Engineer: What surface does the binder cover on our target, nucleoside 2-deoxyribosyltransferase?

Target: MKVIYPTNPIDVQGIKIFLAGTIDMGNSTDWQQKIIDDFQDLYKEREIVILNPRRDNWDSSWIQSIENKQFNDQVNWELDALEKSDFIIMFFDKNSKSPISLLELGLFADSGKMLVCCEEGFWRKGNIDIVCKRKGIPTFKTLDDLIKALKIKIN

Starting binder: SIFEKRLKKLIKKALREIEKKPGFDVSLYLFYIALEYFYETYGENMSPSSRKKLKSIIDILKKILFYGESPSKYREEIKEILKQ

Folding the sequences together gives this model.
Amino acid sequence: MKVIYPTNPIDVQGIKIFLAGTIDMGNSTDWQQKIIDDFQDLYKEREIVILNPRRDNWDSSWIQSIENKQFNDQVNWELDALEKSDFIIMFFDKNSKSPISLLELGLFADSGKMLVCCEEGFWRKGNIDIVCKRKGIPTFKTLDDLIKALKIKIN
Amino acid sequence: SIFEKRLKKLIKKALREIEKKPGFDVSLYLFYIALEYFYETYGENMSPSSRKKLKSIIDILKKILFYGESPSKYREEIKEILKQ
Repeated sequence: MKVIYPTNPIDVQGIKIFLAGTIDMGNSTDWQQKIIDDFQDLYKEREIVILNPRRDNWDSSWIQSIENKQFNDQVNWELDALEKSDFIIMFFDKNSKSPISLLELGLFADSGKMLVCCEEGFWRKGNIDIVCKRKGIPTFKTLDDLIKALKIKIN
Repeated sequence: SIFEKRLKKLIKKALREIEKKPGFDVSLYLFYIALEYFYETYGENMSPSSRKKLKSIIDILKKILFYGESPSKYREEIKEILKQ
């Protein structure tokens, strides 16, 4: 298993799993790391590629040093990851608003590659549930249930 | 910020999808929710031109979602917004 972060190349061999959804630093759990930790030992020898838009070393001094080119490259990387992934995992943290994730869900709703976990209490959970039901997008009550379903799909 | 730049690109992609749709699509409701949130949260910090464009997009989505209008009715207006 390999984990790729922005803006490293994503055109590599393996099943590509993009970890879309809440990245609200400081107000949300690192759910992306939870998936990586769960997969790390089990898929050590498998050609599985985790595309993680969340950086480990986020701080204000690093953000202030980002040039326009690096910034644009990260935006393009995230769009490429959405399009080129085999699976899009989308998690909505109940403590977040996640408007970019709402746009991404709408944009990729017909892709056939999404798995969605929206926590109870998320401010627009009712709208997400209706859209996912009508589009045939699998939804899960917990991230653990989503992970179990993902493992079956990548077997 | 990184999120603001990503938002602009996602809005452009969403507008192209709206332009292509022959009629109502429930996924447009997610676009409406997200764009309304940005308008209410950041609208006063935007240039007058950008704020007006965002409001126009939201009004188009309202007409499609809540007034039964076809996305094709707004195809030329959407094309103009995409040109800036």

Analyst: A largely helical patch, hydrophobic in the middle with charged residues around it. The binder's first helix lies along target F71, V75 and L79, while its second covers P99 through L107 and reaches W123 and V131. Every structure and binding outcome here comes from computation, with no measurement behind it.

Engineer: What does K21R+I33A do to the binder?

Analyst: The mutant scores below the starting design. Binder I33, in the second helix, rests against target W123, R124 and N127, whereas alanine keeps only R124. In the loop, R21 brings its positive charge near target K135. Lost packing and repulsion are both plausible costs.

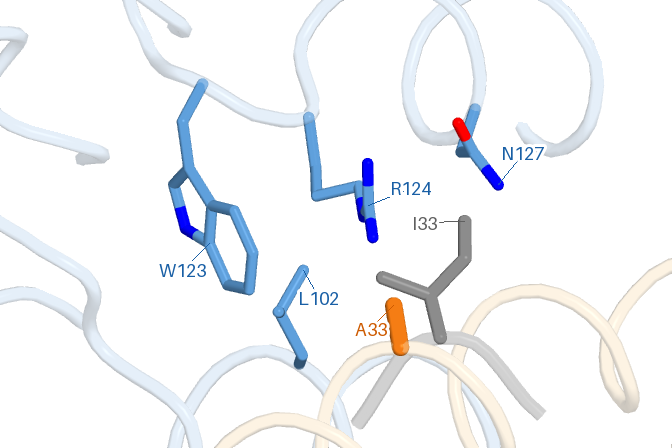
I33A beside target W123, R124 and N127, with the old side chain gray, the new one orange and target residues blue. These views use one predicted model apiece and draw its polar contacts as dashes; a bond that most other predictions lack is treated as absent in the text.

Engineer: How about L30F+F38Y, both in the second helix?

Analyst: That is a large predicted loss, with no reliable binding pose. Binder L30 normally nestles among target L102, L105, G106 and V131, and F38 meets P99. A ring may crowd the first site, or a hydroxyl may suit the second poorly.

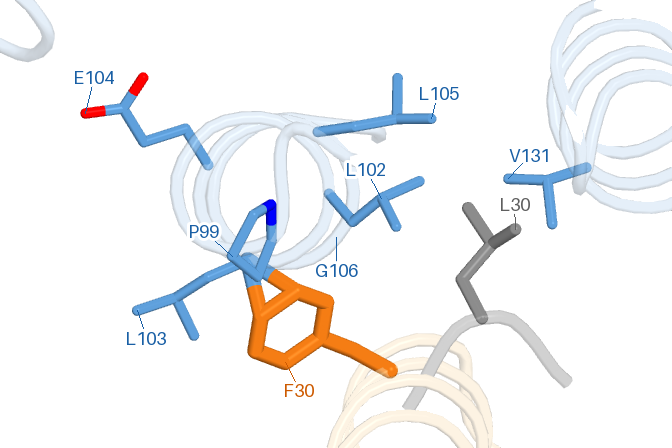
L30F with target L102, L105, G106 and V131.

Engineer: And L35A alone, in the same helix?

Analyst: The modelled interface deteriorates. Binder L35 leans on target L103, and alanine makes no consistent contact. Its methyl group is presumably too short to help cover that hydrophobic side chain.

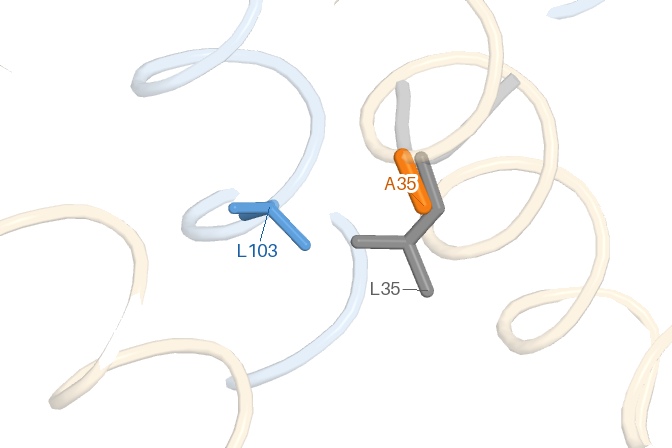
L35A next to target L103.

Engineer: What happens with K9R in the first helix?

Analyst: It scores about level with the start. Arginine keeps the lysine's packing against target V75 and L79 and its hydrogen bond to N76, though the bond to N72 goes. Either long side chain seems adequate, so K9 stays.

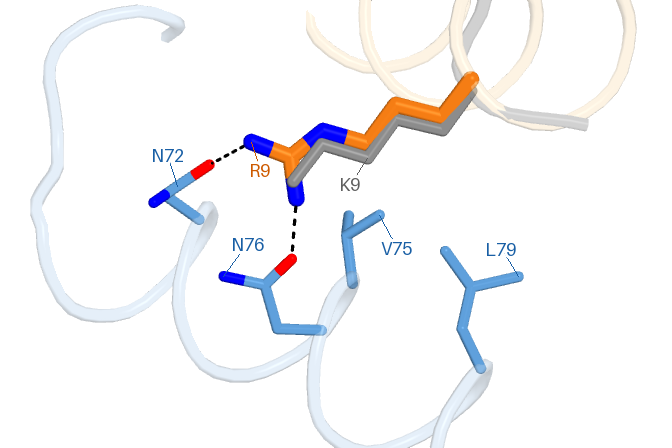
K9R among target N72, V75, N76 and L79.

Engineer: What does L30N+I33Q give?

Analyst: It is predicted to bind far worse, and its placement on the target is uncertain. Both swaps make hydrophobic binder residues polar. Asparagine among target L102, L105 and V131 would probably shed water without finding hydrogen-bond partners, but this pair cannot tell us which swap is responsible.

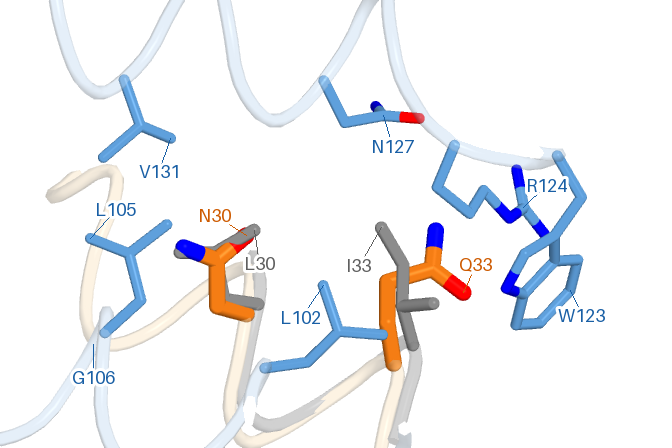
L30N+I33Q laid onto the earlier design's pose, near target L102, L105, W123 and V131.

Engineer: How does Y37F, in the second helix, fare?

Analyst: It scores far below the start. Binder Y37 lies against target K97, P99 and W123, yet phenylalanine yields no dependable pose. Only the hydroxyl is removed, which suggests it matters, although the contacts show no hydrogen bond to explain why.

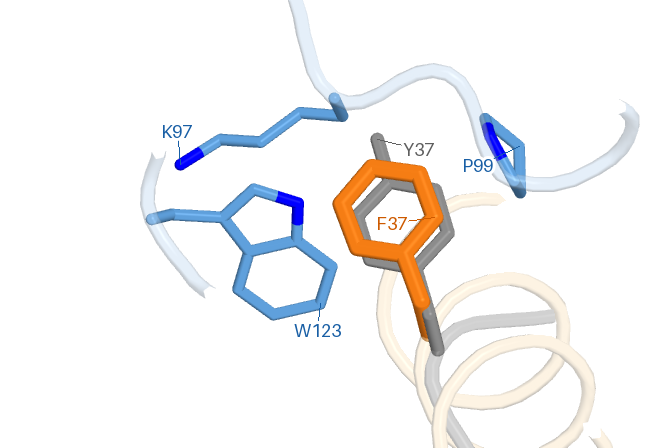
Y37F with target K97, P99 and W123.

Engineer: What about S27T, near the beginning of that helix?

Analyst: The modelled interface improves, making this the best design so far. Serine and threonine both sit against target G106, while binder L30 loses its contact there. Glycine has no side chain, so the added methyl may fill spare room, though no new partner appears.

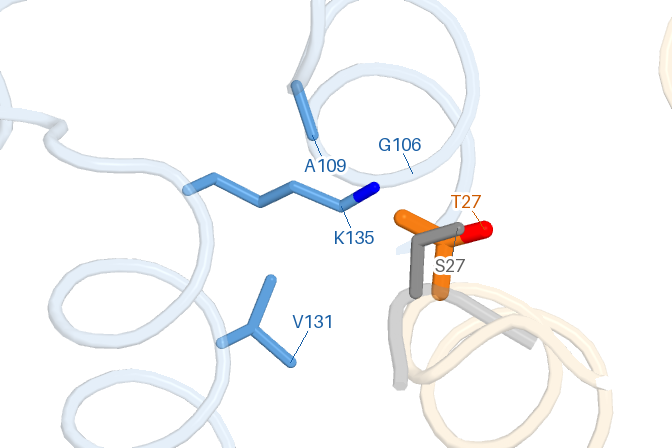
S27T near target G106, A109, V131 and K135.

Engineer: With T27 in place, what does K5Q+R6H do?

Analyst: The prediction is essentially unchanged, so neither swap is kept. In the first helix, K5 hydrogen-bonds to target N68 and touches F71, while Q5 only grazes N68 and N72. H6 retains the arginine's packing on V75 and I100 but gives up its salt bridges to E78 and E104. Those charge pairs appear dispensable.

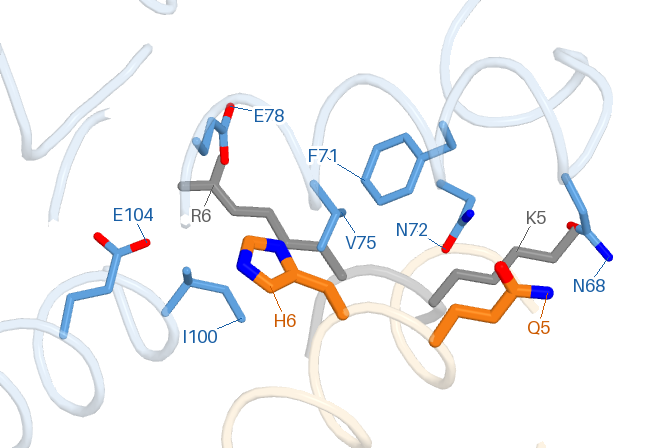
K5Q+R6H alongside target N68, F71, V75, E78, I100 and E104.

Engineer: And V26L+L30I in the second helix?

Analyst: The mutant falls far below the best design so far, with no trustworthy pose. Binder V26 normally meets target V131 and R134, and L30 meets L102, L105 and V131. Both replacements are hydrophobic, so shape is the likely problem: leucine is longer than valine, and isoleucine branches closer to the backbone than leucine.

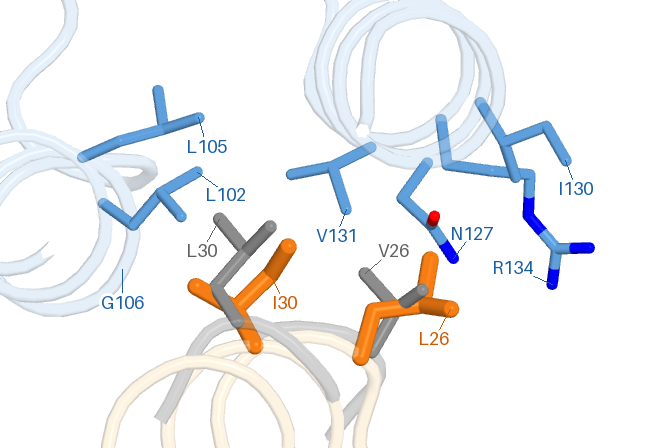
V26L+L30I around target L102, L105, V131 and R134.

Engineer: What comes of F3Y+D25Q?

Analyst: A large predicted loss. Binder F3, in the first helix, touches target I100. D25, in the loop, forms a salt bridge with K135 despite lying near the like-charged D110. Neither replacement holds a lasting contact, so lost hydrophobic packing, the lost charge pair or both could be responsible.

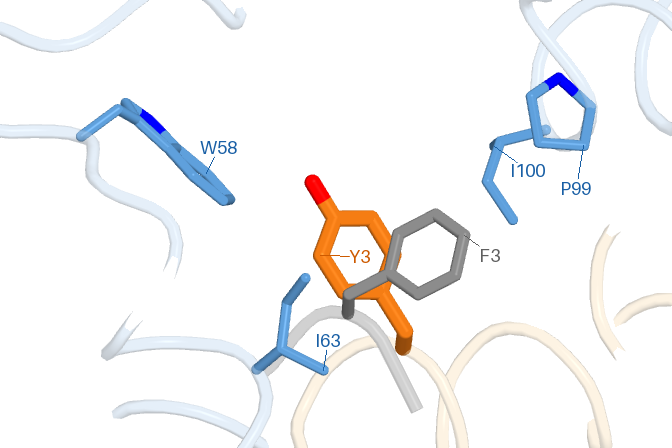
F3Y near target W58, I63, P99 and I100.

Engineer: How does I2L+F3M do at the start of the first helix?

Analyst: It is predicted to bind better and becomes the best design so far. L2 keeps the isoleucine's contact with target F71 and adds Q74, while M3 preserves the contact with I100. Binder K5 also settles against N68, though R6 loses its salt bridge to E104. These more flexible hydrophobic side chains may fit more closely, but neither swap can take the credit alone.

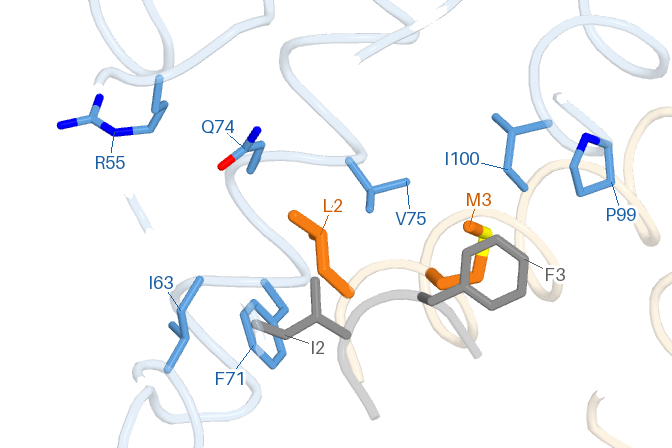
I2L+F3M with target F71, Q74, V75 and I100.

Engineer: On that design, what does K13A+F31Y do?

Analyst: The modelled interface deteriorates sharply, leaving no convincing pose. Binder K13, in the first helix, lies across target L79 and L107 and pairs with E83. F31, in the second, covers L103, G106 and L107. Alanine removes both reach and charge, while tyrosine may push a hydroxyl into a hydrophobic patch.

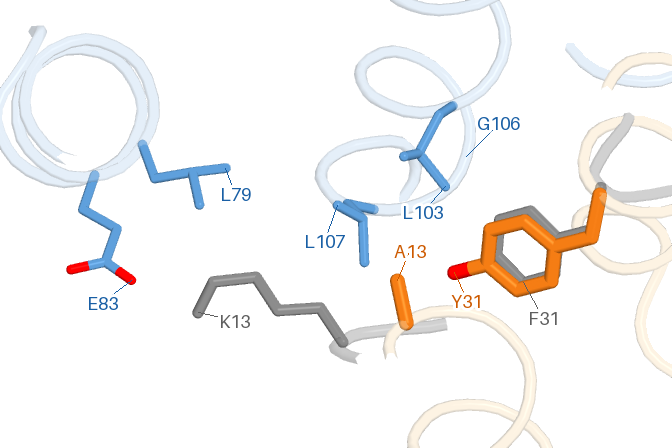
K13A+F31Y with target L79, E83, L103, G106 and L107.

Engineer: What if binder position 2 gets the swap L2T?

Analyst: That scores below the best design so far. Threonine still touches target F71 but loses Q74, and binder K5 loses its packing on N68. The salt bridge from R6 to E104 returns without making up the difference. Leucine's longer, nonpolar side chain seems the better fit.

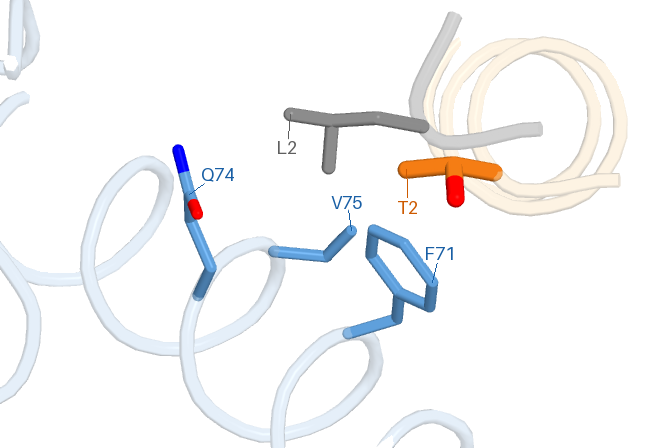
L2T beside target F71, Q74 and V75.

Engineer: What about E17K+K21A, in the first helix and the loop?

Analyst: This brings a predicted gain, and both swaps carry forward. Binder E17 only brushes target L107, whereas K17 hydrogen-bonds to the backbone of G106 and forms a salt bridge with D110. K21 has only a glancing contact with D110, and A21 has no steady partner. Placing a positive charge beside that acidic residue is a plausible explanation, though the swaps are not tested separately.

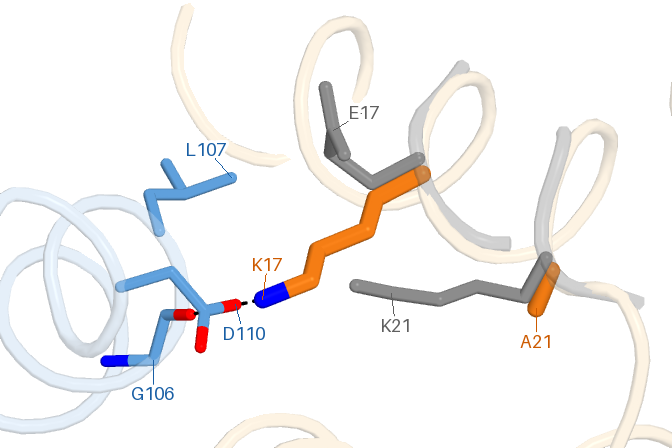
E17K+K21A near target G106, L107 and D110.

Engineer: How does Y37N compare?

Analyst: It scores far below the best design so far and cannot be placed with confidence. Asparagine is polar but lacks the ring that spans target K97, P99 and W123. Since phenylalanine also fares badly, the site appears to favor tyrosine's ring and hydroxyl together.

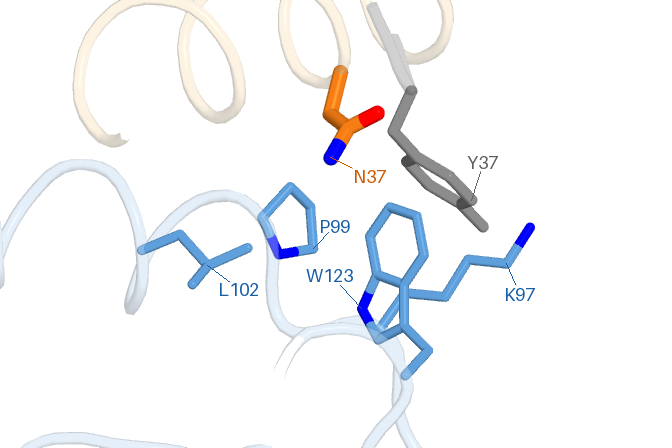
Y37N among target K97, P99, L102 and W123.

Engineer: And V26I+A34T in the second helix?

Analyst: It is predicted to bind worse. I26 keeps target V131 but trades R134 for I130. T34 touches P99 and L103 just as alanine does, while neighboring binder I33 loses W123. Extra bulk at either position may nudge the helix out of its close fit.

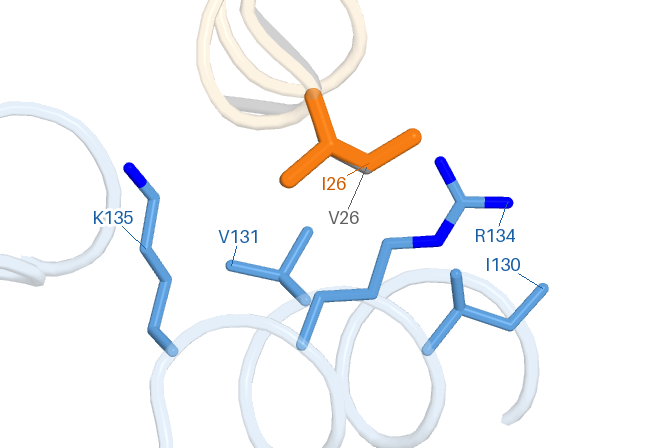
V26I with target I130, V131, R134 and K135.

Engineer: What does K9M+I33Q give?

Analyst: There is no clear predicted change, so neither swap is kept. M9 retains packing on target V75 and L79 without the hydrogen bond to N76. Q33 gives up W123 and N127 but keeps R124 and hydrogen-bonds to it, perhaps compensating. Binder A34 gains L102, while L35 loses L103. Glutamine being tolerated here points toward L30N as the main trouble in L30N+I33Q, although the backgrounds differ.

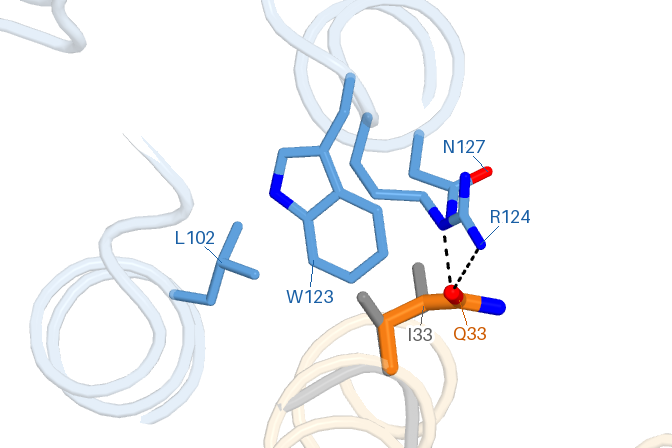
I33Q near target L102, W123, R124 and N127.

Engineer: Which design comes out best overall?

Analyst: The one carrying I2L+F3M+E17K+K21A+S27T. It scores far above the start, and its interface is modelled with confidence.

Final binder: SLMEKRLKKLIKKALRKIEKAPGFDVTLYLFYIALEYFYETYGENMSPSSRKKLKSIIDILKKILFYGESPSKYREEIKEILKQ

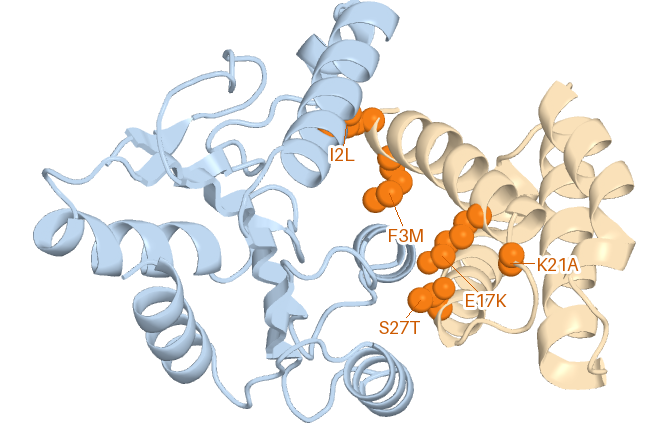
The final complex, with the target pale blue, the binder pale orange and the side chains that differ from the start as orange spheres.

Engineer: So what does this target want from a binder?

Analyst: The predictions favor a closely fitted hydrophobic face on the second helix. Binder L30 sits among target L102, L105 and V131, F31 and L35 cover L103, and Y37 spans K97, P99 and W123. The evidence is most direct for tyrosine at 37, leucine over alanine at 35, and threonine over serine at 27. Every mutant changing L30 or F31 is predicted to bind far worse, though each carries another swap.

On the first helix, they favor nonpolar L2 and M3 against target F71 and I100, with long side chains at 9 and 13 lying over L79. At the edge, binder K17, introduced with A21, complements target D110, and binder D25 pairs with target K135. Positions 5, 6 and 9 look more forgiving, and the salt bridges of R6 seem optional.

The predictions argue against trimming side chains that cover the hydrophobic patch or replacing Y37. More tentatively, they discourage added bulk at 26 and 34, new hydroxyls on the binder's phenylalanines, polar or differently shaped residues at 30, and arginine at 21 near target K135.